# Recognition of a hemerythrin domain-containing protein by a two-helix minibinder

The starting design was a 68-residue minibinder whose two helices lay across a largely nonpolar, helical surface of a hemerythrin domain-containing protein from Actinomycetes.

Target sequence: MVENNEDVIELLQRQHREIRELFTQLQTAEDGQRRKVFRRLVRLLAAHETAEEEVVHPEIRDLEPAAESVVEARLGEEHRAKELLTTLEKMGPDADGFDTLLVQLRDDVLAHAEHEEREEFPMLRAHRPPERLRAMAATVRLAEAVAPTRPHPGTESAKANLLLGPPAAIIDRARDAIRAALRK

Starting binder sequence: SEELRRLRRLFERTKRGMDDYLENFKEALEELEKVDGRLYKAARKAYLEAVRGFDAVIKAVEKWFANQ

Modelled complex:
């Protein structure tokens, strides 16, 4: 049983391992499983990076004189990864060229995770006591919990969109309220 | 009709998704209460608004199904 004693560094490292495993599963998945595994990867990666942008990077930005440039480099990596992910989503996992771009995304995301583990996490550990790191984990879990969930249905007919739109808007409003609160 | 039954199944899955979302939100919110009272108050307000919003959506869709 996993307890809520995880600090933010342990939480993020575990999520990096989960993301790595999903990339492996996607690259070895049989045709019937590829779309399902890709949807899981997209969801986890989007929530993970959103929480980093909203909670983790702001906490790090002012810890040391060099921290701002370290954070900006991570944000740049996240931006480029989002562009690749968007391209992959538009292509779909059965399109020619998907596997080549997936390898690029994997390499970029794993390098990004390594940069965080080498350059950001030691700053957090050096400047924040264990209780603060546990509080940050709770805040990261909140940010991830309120992140938008992708619609599950494979079709987006007009009637299906009427069912999915209002709940999505409510989720977006909750996320925006949390984002506003985090800035204070 | 067949389409109406398909839409009903989609709605039931969407309701389960809403329940799951609120459950995860509530769990994170309760943990946050222990460590950040200011963020907790803002998050609790957002949570309660989401609960009310989802309830309103469910009521509207159920009313629509009842009129079919």

At one end of the interface, binder Leu7 met target Lys159, while binder Leu10, Phe11 and Val61 gathered around target Leu163. In the middle, binder Met18, Tyr21, Phe54 and Val57 covered a patch formed by target Val146, Pro166, Pro167, Ile170 and Ile171. Further along, binder Phe25, Ala28, Leu39 and Ala43 enclosed target Leu142, and binder Glu31 formed a salt bridge with target Arg141.

All structures and changes in binding described here were computed, and none was measured in the laboratory.

## 1. A42W and A43Y

Following A42W and A43Y, predicted binding was greatly reduced, and the binder could not be placed reliably. In its second helix, Ala42 had grazed target Ala181 and Ala43 had rested on target Leu142. Two aromatic rings probably needed more room than these methyl groups left.

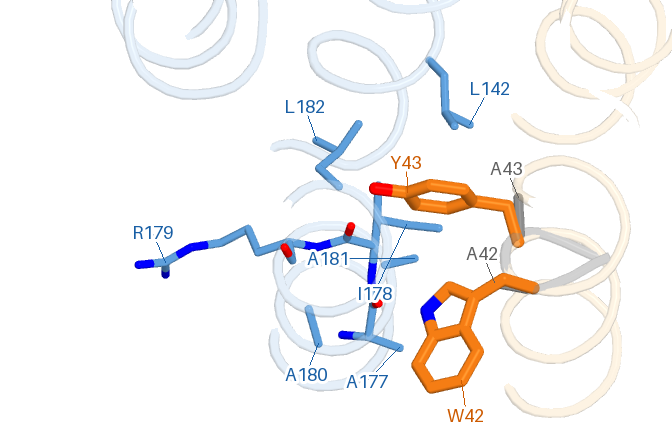
A43Y and A42W overlaid on the earlier pose, with old side chains gray, new ones orange and target residues, including Leu142 and Ala181, blue. In every panel, a dashed line is a polar contact in that particular model; a bond that most other predictions lack is treated as absent in the text.

## 2. G53K and K63R

Predicted affinity after G53K and K63R was much lower, with no dependable binding mode. Binder Gly53 had just reached target Ile170, whereas binder Lys63 had no lasting contact. A long, charged lysine beside that isoleucine was the likelier cause.

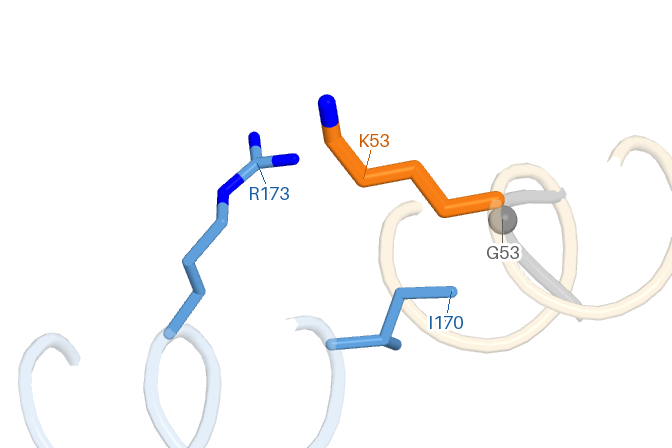
G53K overlaid on the earlier pose, beside target Ile170 and Arg173.

## 3. N24K and E49G

Against the best design so far, N24K with E49G lost heavily on predicted binding and left the binder's placement uncertain. Binder Asn24 had only brushed target Ala145, and binder Glu49 had no steady partner, so contacts explained little. Glycine may have loosened the second helix.

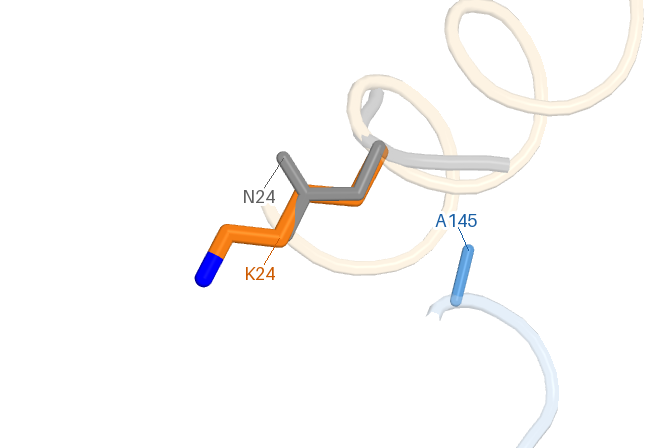
N24K overlaid on the earlier pose, beside target Ala145.

## 4. L10E and G53Q

The candidate carrying L10E and G53Q was severely impaired in modelled binding and gave no reliable complex. Binder Leu10 had covered target Ala160 and Leu163, nonpolar partners poorly suited to a carboxylate. The glutamine may also have crowded target Ile170.

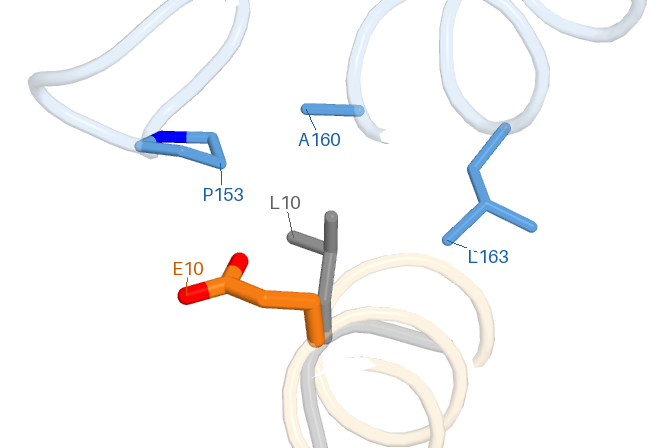
L10E overlaid on the earlier pose, near target Pro153, Ala160 and Leu163.

## 5. L10Y and A43K

Following L10Y and A43K, predicted binding fell sharply, and no clear arrangement emerged. Tyrosine may have fitted target Ala160 and Leu163 less well than leucine, while lysine would have brought bulk and charge against target Leu142.

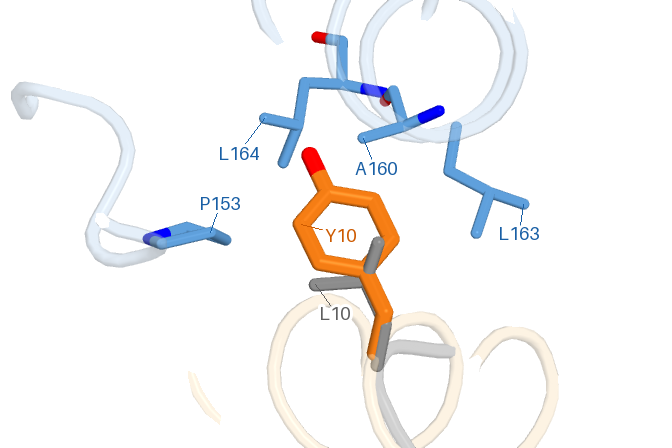
L10Y overlaid on the earlier pose, near target Ala160, Leu163 and Leu164.

## 6. N24W and V57P

Computed affinity after N24W and V57P was far lower, and the complex was poorly defined. Binder Val57 had lain against target Pro166 and Pro167. Proline, which lacks a backbone amide hydrogen, may have distorted the second helix there, and tryptophan added considerable bulk near target Ala145.

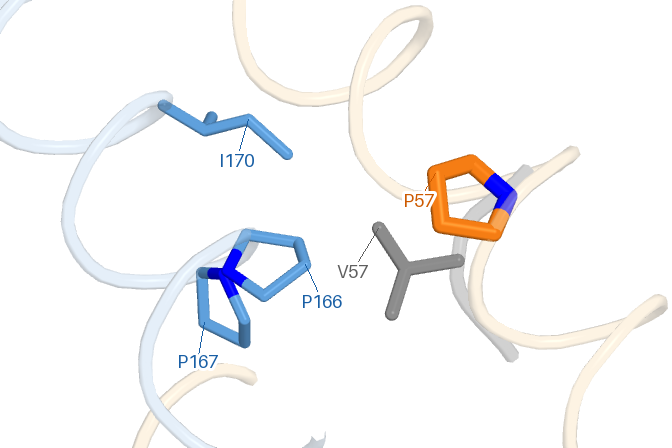
V57P overlaid on the earlier pose, beside target Pro166, Pro167 and Ile170.

## 7. A42W and V57M

Against the best design so far, A42W with V57M was predicted to bind far less well, in no definite orientation. Methionine preserved valine's nonpolar character but may have been too long for its seat on target Pro166 and Pro167. The tryptophan beside target Ala181 could equally have been responsible.

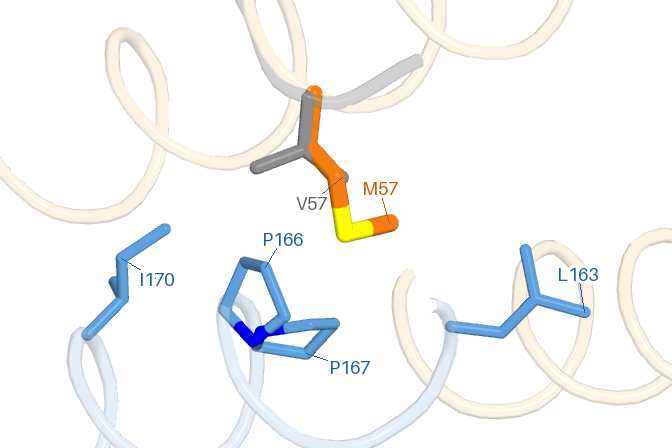
V57M overlaid on the earlier pose, near target Leu163, Pro166, Pro167 and Ile170.

## 8. L7Y and A28V

In predicted binding, the candidate with L7Y and A28V was strongly impaired, and its placement was unreliable. Binder Leu7 had contacted target Lys159, and binder Ala28 target Leu142. Both side chains grew, and the β-branched valine may have crowded its site while also suiting a helix less well.

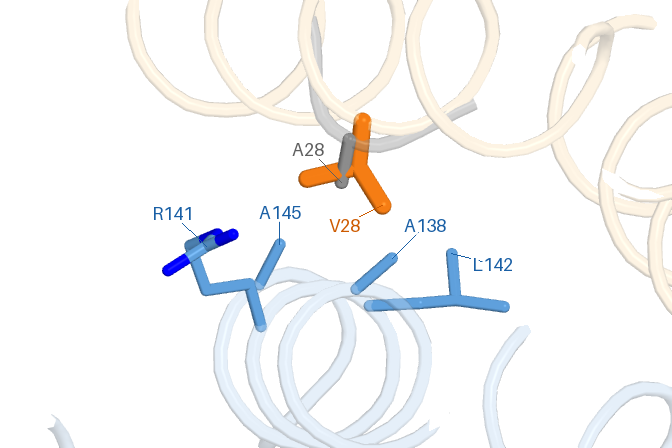
A28V overlaid on the earlier pose, among target Ala138, Arg141, Leu142 and Ala145.

## 9. V35L and A46T

Following V35L and A46T, modelled binding was much weaker, without a trustworthy structure. Binder Val35 had sat on target Ala135, and binder Ala46 had lightly touched target Ala174, Ala177 and Ile178. Threonine's hydroxyl may have been unwelcome in that nonpolar recess, but its effect could not be separated from leucine's.

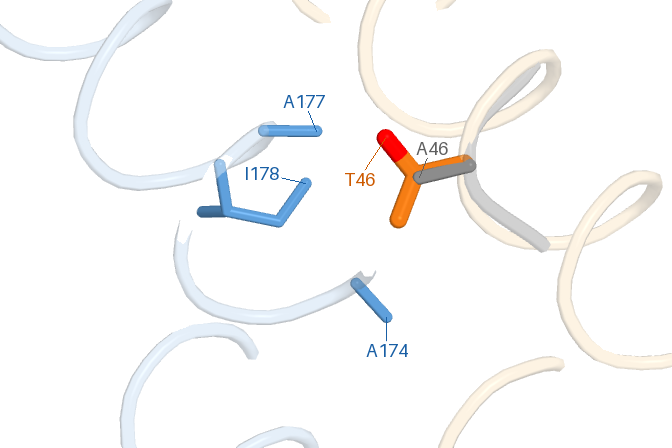
A46T overlaid on the earlier pose, facing target Ala174, Ala177 and Ile178.

## 10. V35Y and K45S

Predicted affinity after V35Y and K45S was improved. Near the end of the binder's first helix, Val35 had reached only target Ala135, whereas Tyr35 spread over target Arg134, Ala135 and Ala138. A flat ring can cover both alanine methyl groups and the aliphatic stem of an arginine. Binder position 45 had no steady contact before or after, so tyrosine was the more plausible contributor, although it was not tested alone. Both mutations were carried forward.

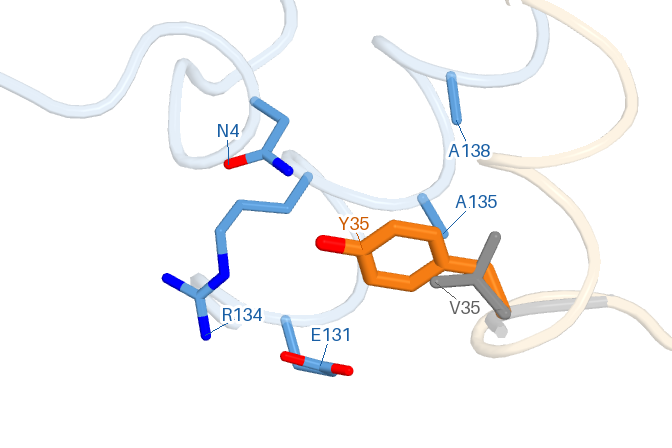
V35Y beside target Arg134, Ala135 and Ala138.

## 11. Y21F and Y35L

Against the new best design, Y21F with Y35L lost heavily on computed binding and yielded no dependable complex. Binder Tyr21, which had contacted target Val146 and Ile171, gave up its hydroxyl, and binder position 35 gave up the ring that had covered three target residues. Either loss could have mattered.

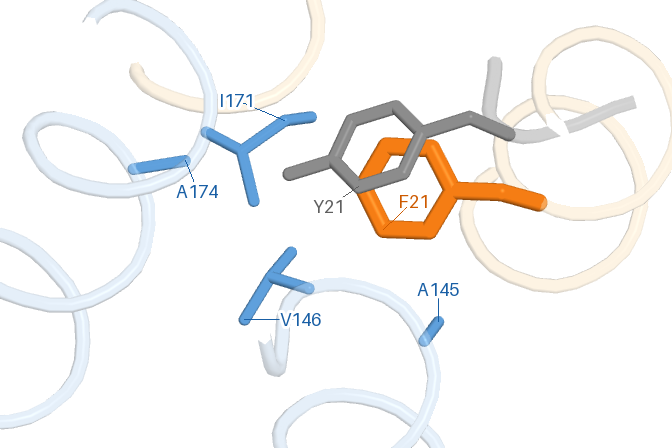
Y21F near target Ala145, Val146, Ile171 and Ala174.

## 12. Y21R and E31Y

The candidate with Y21R and E31Y was greatly impaired in predicted binding, despite several new contacts. Binder Arg21 still touched target Ile171 and hydrogen-bonded to the backbone of target Ala145 and Ala147. Binder Tyr31 hydrogen-bonded to the backbone of target Glu3 and Asn4, and binder Ala28 gained contact with target Arg141.

However, the salt bridge to target Arg141 and position 21's packing against target Val146 were lost. Hydrogen bonds must repay the cost of displacing water, and the new ones apparently did not offset these losses.

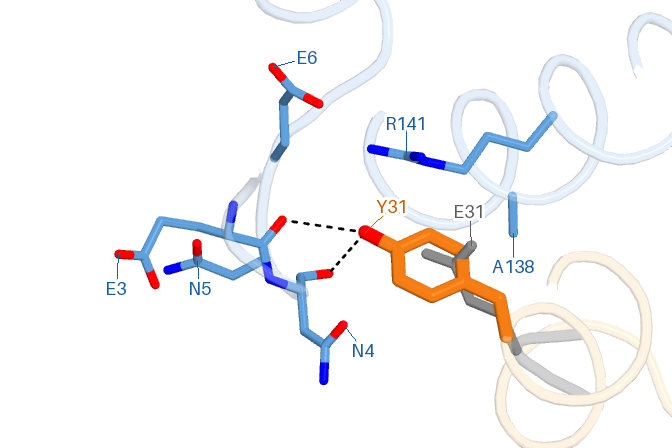
E31Y near target Glu3, Asn4, Ala138 and Arg141.

## 13. R5D and Y35L

Following R5D and Y35L, predicted binding dropped steeply, and the binder found no clear position. Binder Arg5 had no persistent target contact, which pointed to the replacement of the ring over target Arg134, Ala135 and Ala138. An indirect effect of the charge reversal remained possible.

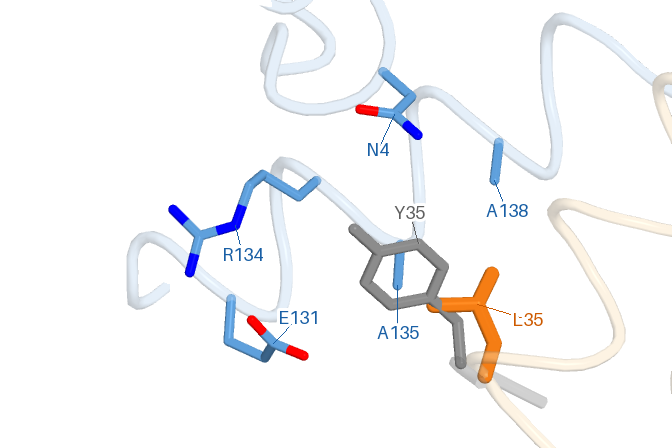
Y35L overlaid on the earlier pose, beside target Arg134, Ala135 and Ala138.

## 14. E31D and Y35V

Modelled affinity after E31D and Y35V was reduced. Binder Asp31 kept the salt bridge with target Arg141 but, being one methylene shorter, no longer packed against that residue or target Ala138. Binder Val35 again reached only target Ala135. Thinner packing at the two sites probably accounted for the decline.

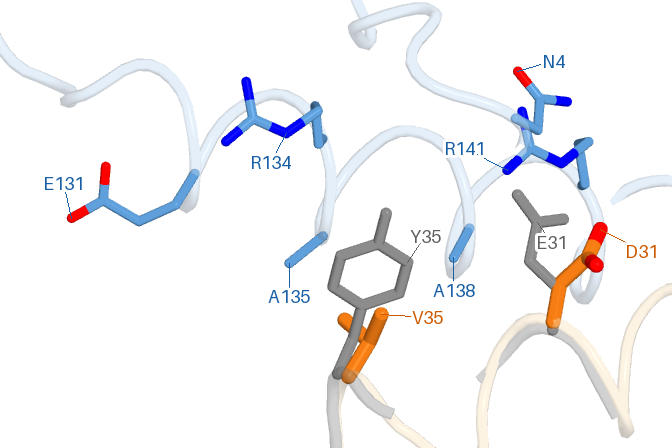
Y35V and E31D near target Arg134, Ala135, Ala138 and Arg141.

## 15. L32I and R38Y

Against the best design so far, L32I with R38Y won on predicted binding. Binder Ile32 kept leucine's contacts with target Ala138 and Leu142 and added target Thr139. Early in the second helix, binder Tyr38 exchanged arginine's hydrogen bond to the backbone of target Ala181 for packing against that residue, while staying against target Lys184.

Binder Glu31 ceased to pack against target Arg141, though their salt bridge survived, and binder Leu39 lost contact with target Ala181. A closer nonpolar fit may have outweighed these losses, but neither mutation could be credited alone. Both were carried forward.

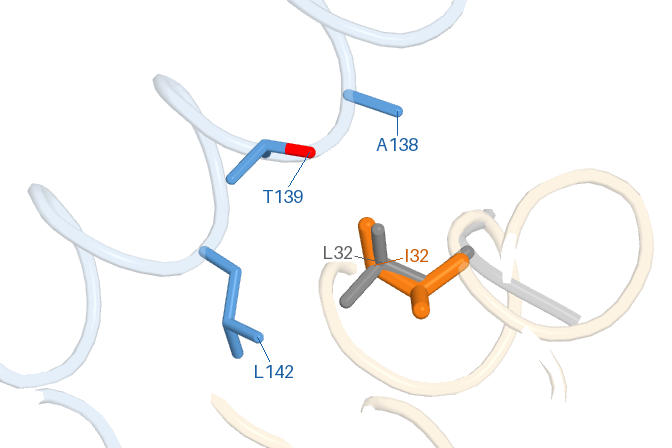
L32I against target Ala138, Thr139 and Leu142.

## 16. L10K and Y35L

In computed binding, the candidate with L10K and Y35L was severely impaired, and no reliable structure resulted. Lysine put a charge where binder Leu10 had covered target Ala160 and Leu163. Leucine at binder position 35 again accompanied a large loss. Size alone could not explain this, since both the smaller valine and the larger tyrosine had allowed defined complexes.

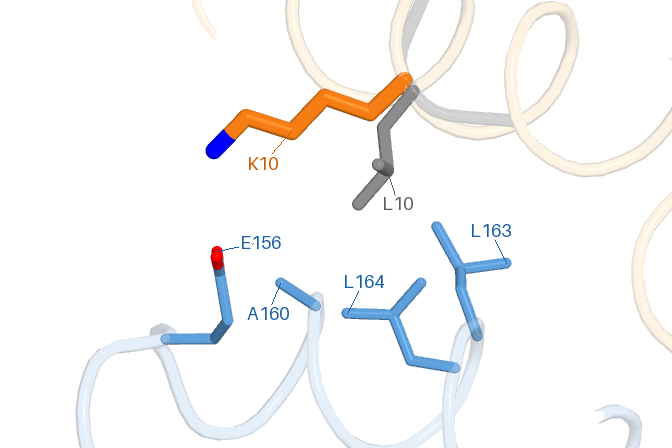
L10K overlaid on the earlier pose, near target Glu156, Ala160 and Leu163.

## 17. A42M and A50M

Following A42M and A50M, predicted binding was greatly reduced, and the binding mode became uncertain. Binder Ala42 and Ala50 had only skimmed target Ala181 and Ile170, respectively. Light contact need not mean spare room, and the methionines may have held the helices apart.

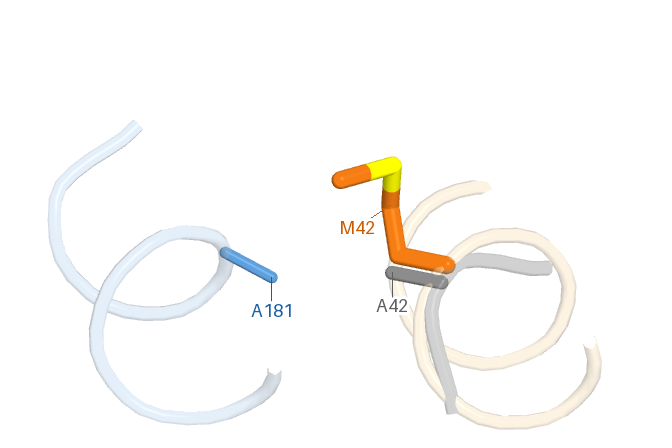
A42M overlaid on the earlier pose, beside target Ala181.

## The final design and what the target favored

The best design overall was candidate 15, carrying L32I, V35Y, R38Y and K45S. It was predicted to bind far better than the starting design, through a confidently modelled interface.

Final binder sequence: SEELRRLRRLFERTKRGMDDYLENFKEALEEIEKYDGYLYKAARSAYLEAVRGFDAVIKAVEKWFANQ

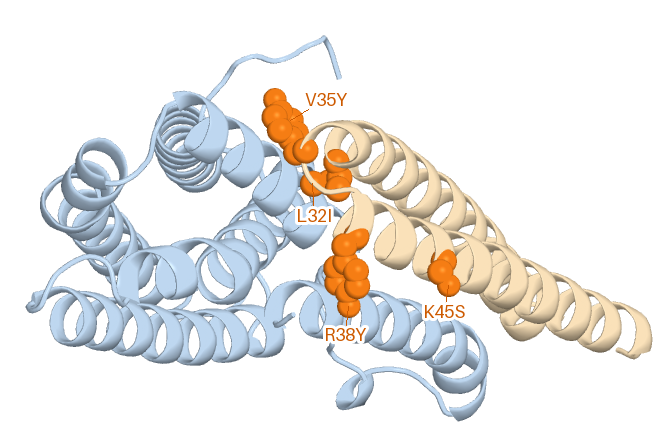
The final complex, with the target pale blue, the binder pale orange and the side chains that differ from the start as orange spheres.

The predictions favored a continuous hydrophobic face on the binder: Leu7, Leu10, Phe11 and Val61 around target Leu163; Met18, Tyr21, Phe54 and Val57 over the central patch; and Phe25, Ile32 and Leu39 around target Leu142. At that last end of the interface, they favored tyrosines at binder positions 35 and 38, with Glu31 paired to target Arg141. Small residues were preferred at binder positions 28, 42, 43, 46, 50 and 53, probably because the two proteins approached closely there.

The predictions disfavored candidates with added bulk at those small positions, a charge at binder position 10 or 21, leucine at 35, or proline or methionine at 57. Because every candidate carried two mutations, each of these single-position preferences remained an inference.